Sequence changes in a minibinder against a sulfur carrier subunit

The target is the molybdopterin synthase sulfur carrier subunit from Halobacteriales.

Target sequence: MLVDVRLEGALVARAGARRATVSVPEDATLDDVVAALAEEYGPQVRPAILEADRLRTDTIAVRESHDSRERLSSNSQVRSGDTVRFQMRAR

Starting binder sequence: SPEEERARLRRIQFEAERELEEAYEKAKTEAEFRAMAEAVIARLPPPAADIPKKMYRVILREFRELNQ

Every structure and outcome below is a computed prediction, not a laboratory measurement.

With Glu17Ile, the binder is predicted to rank below the running best, which for now is the starting design. Glu17, in the binder's first helix, rests against Gly9 in a target loop, whereas the mutant cannot be placed reliably on the target. A branched, nonpolar side chain may be a poor partner for the backbone of that loop. Glu17 stays.

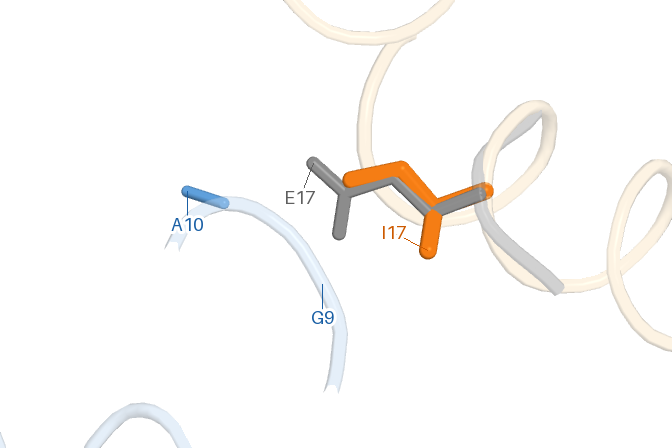
Glu17Ile overlaid on the earlier pose near target Gly9 and Ala10, with the old side chain gray, the new one orange and target residues blue. Throughout, dashed lines are the polar contacts of just the one model drawn; some don't hold up in repeat predictions, and the text doesn't count them.

After Arg10His + Glu17Gln, the binder is expected to hold the target more loosely than the running best does. In the first helix, Arg10 only grazes target Arg91, and Glu17 meets target Gly9. The mutant's position is uncertain. Glutamine keeps glutamate's shape without its charge, so the charge may matter, but the histidine could also be responsible. Neither change is kept.

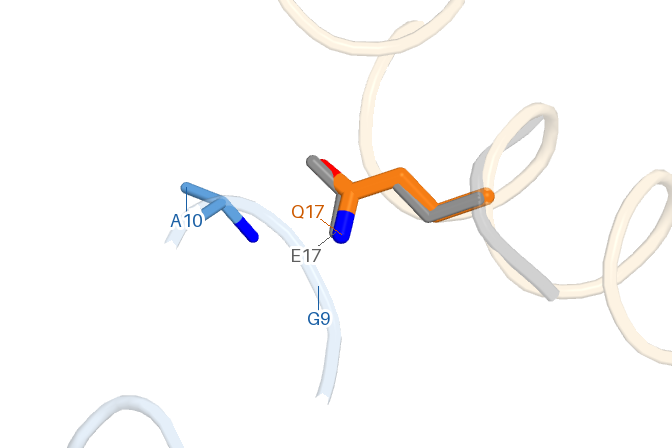
Glu17Gln overlaid on the earlier pose beside target Gly9 and Ala10.

Taken on its own, Met55Leu appears to disfavor predicted binding. Met55, in the binder's third helix, lies against target Gly9 and Val12, and with leucine no dependable complex emerges. Both side chains are hydrophobic, so shape is the likelier cause: leucine branches where methionine is slender and flexible. The change is dropped.

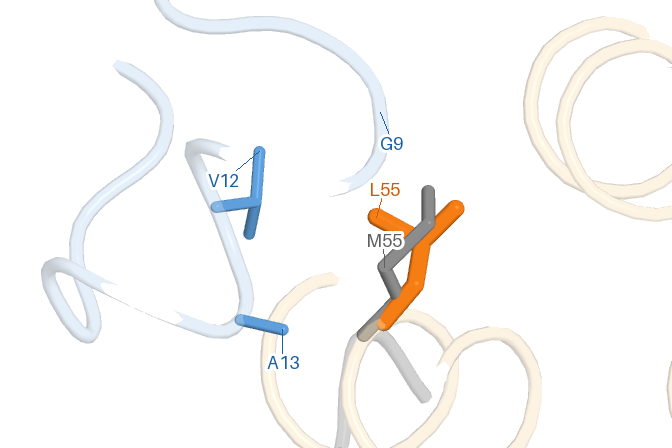
Met55Leu with target Gly9, Val12 and Ala13.

With Val58Tyr, computed binding goes down. Val58, about a turn further along the third helix, nestles among target Val12, Gly16 and Ala17. The mutant has no clear placement, and a reasonable inference is that an aromatic ring needs more room than this spot offers. The starting design remains the running best.

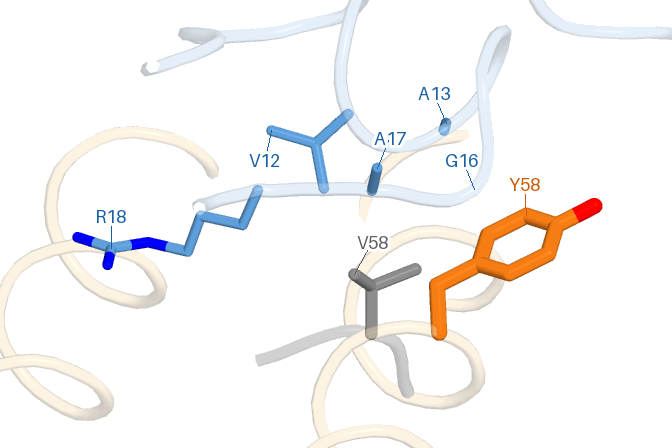
Val58Tyr among target Val12, Ala13, Gly16, Ala17 and Arg18.

With Glu21Asp, the binder is predicted to rank above the running best. Glu21, in the first helix, forms a salt bridge with target Arg18. The shorter aspartate instead hydrogen bonds to the backbone of target Gly9 and touches target Glu8, despite their like charges. Elsewhere, binder Glu25 takes up a salt bridge with target Arg18, and binder Tyr24 gains a hydrogen bond to target Arg19. Binder Glu62 trades its salt bridges with those arginines for a hydrogen bond to the Arg19 backbone. The rearranged network seems to outweigh the repulsion, and Asp21 is carried forward.

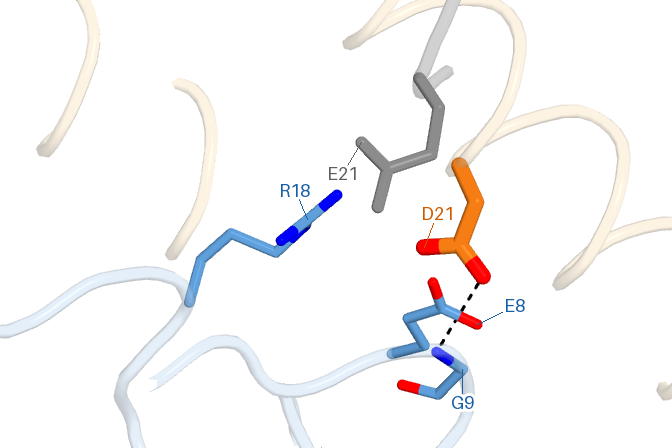
Glu21Asp with target Glu8, Gly9 and Arg18.

After Tyr24Trp, the modelled hold on the target is looser than that of the running best. Tyr24, in the first helix, leans on target Arg18 and Arg19 and hydrogen bonds to the latter. Tryptophan retains only the contact with Arg18. It has no hydroxyl to accept a bond from arginine, which may account for the loss. Tyr24 stays.

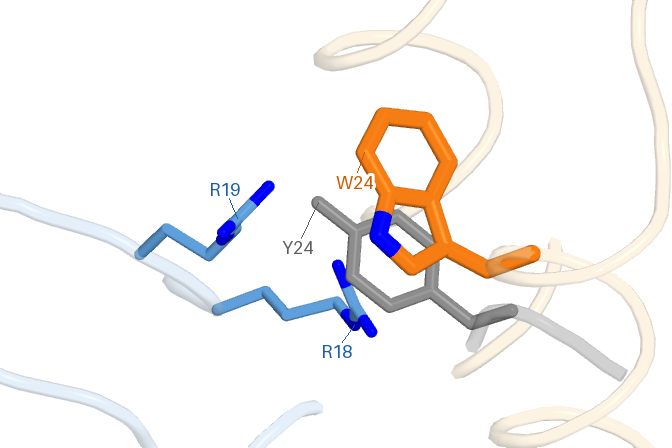
Tyr24Trp beside target Arg18 and Arg19.

Taken as a pair, Met55Gln + Glu62Asp appears to favor predicted binding strongly. Both third-helix positions keep their neighbors: Gln55 lies against target Gly9 and Val12, and Asp62 against target Arg18 and Arg19. Glu62's hydrogen bonds to the target backbone disappear, as do binder Tyr24's bond to target Arg19 and binder Ile51's contact with target Ala13. These contacts do not explain so large a gain, and neither change can be credited alone. The double mutant becomes the running best.

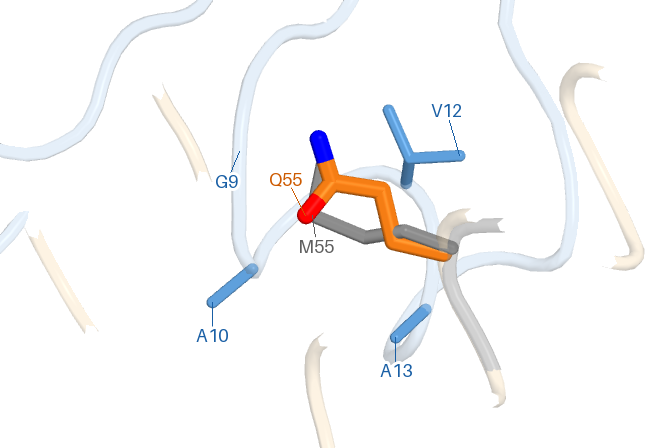
Met55Gln with target Gly9, Ala10, Val12 and Ala13.

With Arg61Glu, computed binding falls sharply. Arg61, in the third helix, hydrogen bonds to the backbone of target Gly16, and the mutant finds no convincing seat on the target. Arginine can donate a hydrogen bond to a backbone carbonyl while a charged glutamate cannot, which plausibly contributes to the fall. Arg61 is retained.

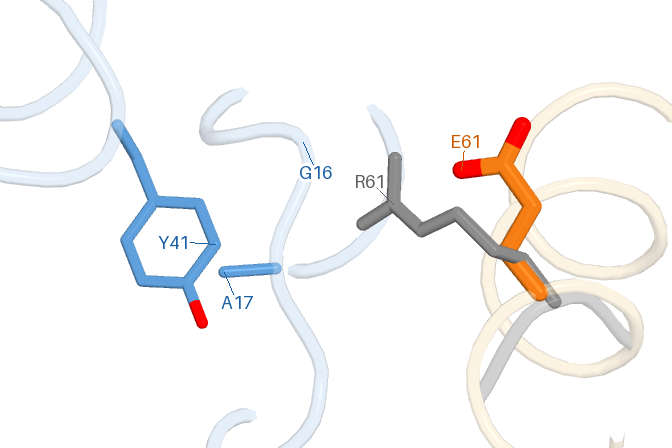
Arg61Glu overlaid on the earlier pose near target Gly16, Ala17 and Tyr41.

With Val58Tyr + Asp62Thr, the binder is predicted to rank far below the running best. Beforehand, Val58 fits against target Val12, Gly16 and Ala17, and Asp62 against target Arg18 and Arg19. Afterward, the arrangement is too uncertain to read. Tyrosine has already fared poorly at binder position 58, and removing an acid beside the arginines may add to the cost, though threonine's share is unknown. Both changes are discarded.

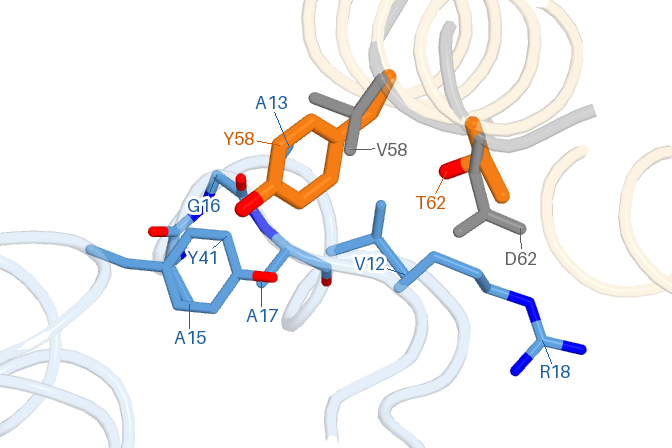
Val58Tyr + Asp62Thr overlaid on the earlier pose, with target residues including Val12, Gly16, Ala17 and Arg18.

After Gln55Phe, the binder is expected to hold on far more loosely than the running best does. Gln55 sits against target Gly9 and Val12, but the phenylalanine mutant yields no trustworthy complex. Together with the leucine result, this suggests that the site accepts a slim, flexible side chain more readily than a broad hydrophobic one. Gln55 stays.

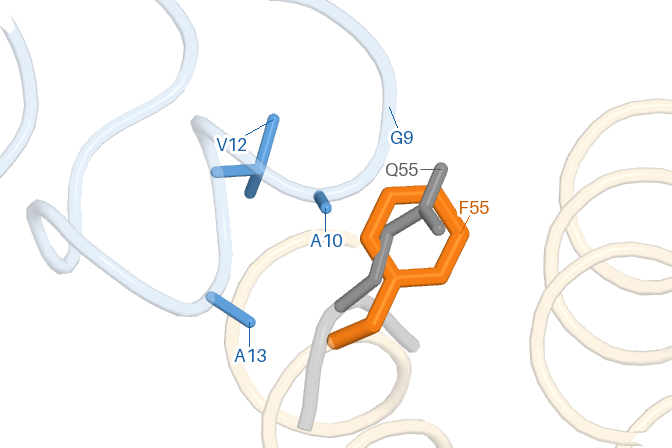
Gln55Phe with target Gly9, Ala10, Val12 and Ala13.

Taken on its own, Leu66Glu appears to disfavor predicted binding. Leu66, near the end of the third helix, rests on target Arg19. Glutamate hardly reaches that arginine and forms no salt bridge, while binder Asp62 loses contact with target Arg18. Arginine has a hydrocarbon stem as well as a charged tip, and nonpolar packing seems the more useful interaction from this position. Leu66 is kept.

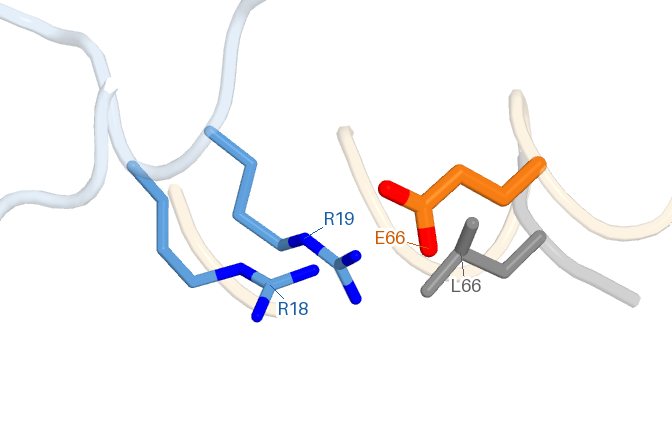
Leu66Glu near target Arg18 and Arg19.

With Arg10Asn, computed binding goes up. In the running best, Arg10 has no lasting contact with the target, and asparagine only brushes target Arg91. The new interactions lie further along the first helix, where binder Phe14 now meets that arginine and binder Glu17 forms a salt bridge with it. Removing a nearby positive charge may let the target's end residue approach. Asn10 is carried forward.

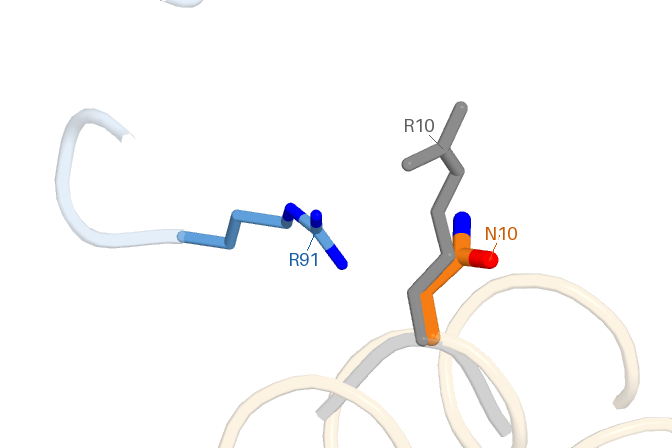
Arg10Asn with target Arg91.

With Asn10Ser + Ile59Leu, the binder is predicted to rank above the running best. Ser10, like asparagine, merely skims target Arg91. In the third helix, Leu59 keeps isoleucine's contact with target Arg18 and also reaches target Val12. Moving the branch outward may improve the hydrophobic fit, although the effects of the two changes cannot be separated. Both are kept.

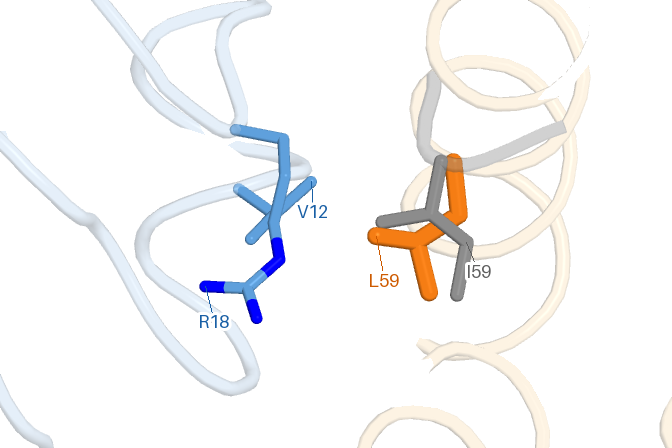
Ile59Leu with target Val12 and Arg18.

After Ile51Val, the binder is expected to hold on about as tightly as the running best does. Either side chain at this third-helix position touches target Ala10, so isoleucine's extra carbon seems dispensable. Binder Phe14 picks up a contact with target Arg89, with no evident net benefit. The running best keeps Ile51.

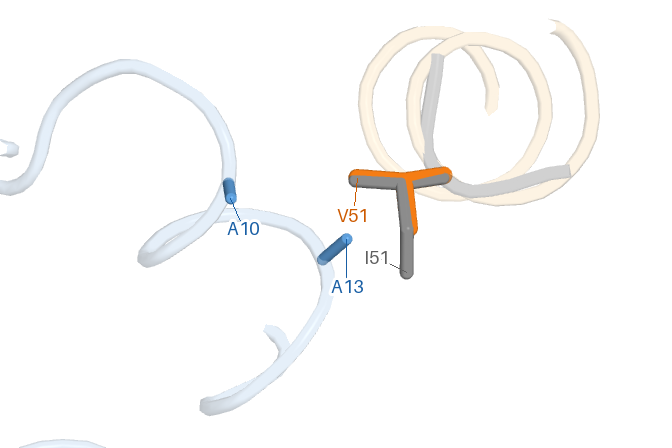
Ile51Val beside target Ala10 and Ala13.

Taken on its own, Asp62Tyr appears to disfavor predicted binding heavily. In the running best, Asp62 lies against target Arg18 and Arg19 and has a salt bridge with the latter. Where the mutant would sit is unclear. Lost charge, added bulk or both could be responsible, which is consistent with glutamate and aspartate each being accommodated here. Asp62 stays.

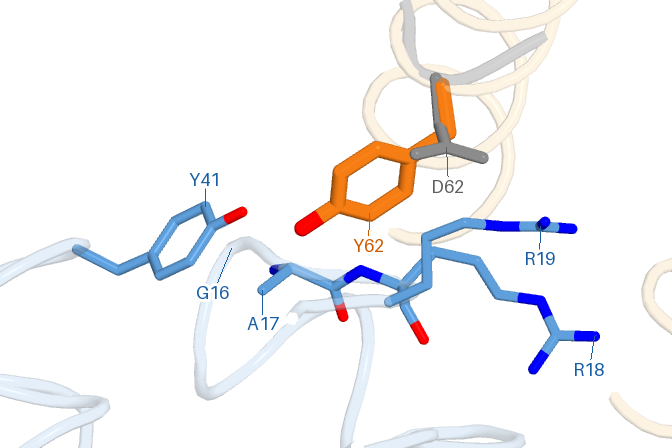
Asp62Tyr overlaid on the earlier pose near target Gly16, Ala17, Arg18, Arg19 and Tyr41.

With Ser10Val + Glu17Lys, computed binding drops steeply. Ser10 makes only glancing contact with target Arg91, while binder Glu17 touches target Gly9 and Ala10 and hydrogen bonds to the Ala10 backbone. The mutant has no reliable bound arrangement. Lysine reverses the charge and cannot accept such a bond, making it the likelier cause, though valine may contribute. Neither change is kept.

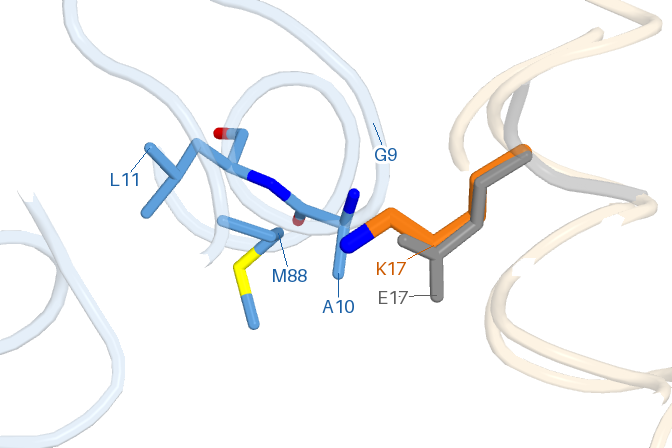
Glu17Lys overlaid on the earlier pose near target Gly9, Ala10, Leu11 and Met88.

The overall best design carries Arg10Ser + Glu21Asp + Met55Gln + Ile59Leu + Glu62Asp. It is predicted to bind far better than the starting design, and its interface is modelled with confidence.

Final binder sequence: SPEEERARLSRIQFEAERELDEAYEKAKTEAEFRAMAEAVIARLPPPAADIPKKQYRVLLRDFRELNQ

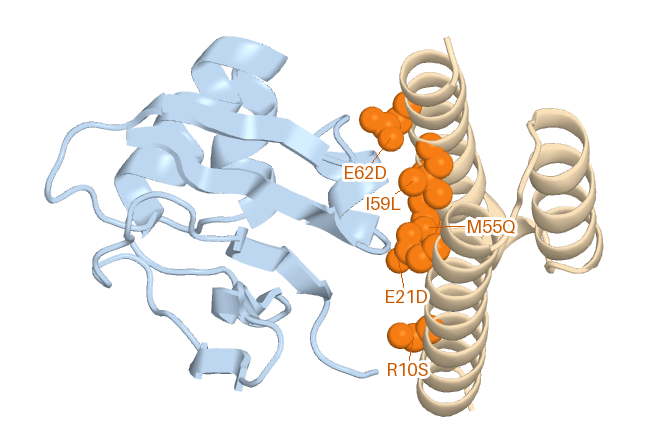
The whole final complex, with the target pale blue, the binder pale orange and side chains that differ from the start as orange spheres.

The predictions favor a binder whose first and third helices combine hydrogen bonds to the target's backbone with close packing. Binder Glu17, Asp21 and Arg61 bond to the backbone of target Ala10, Gly9 and Gly16 respectively, suggesting a long acid, a short acid and a long hydrogen bond donor at those positions. Around target Val12, the favored binder side chains are a flexible Gln55, a small Val58 and Leu59, although Gln55 and Leu59 each arrive alongside another change. Isoleucine and valine serve about equally at binder position 51.

Target Arg18 and Arg19 appear to want both charge and packing, with acids at binder positions 25 and 62, tyrosine at 24 and leucine at 66. Near target Arg91, a small, neutral polar residue is favored at binder position 10. The predictions argue against aromatic rings at binder positions 55, 58 and 62, leucine at 55, tryptophan at 24, glutamate at 61 or 66, and giving up the acid at 17.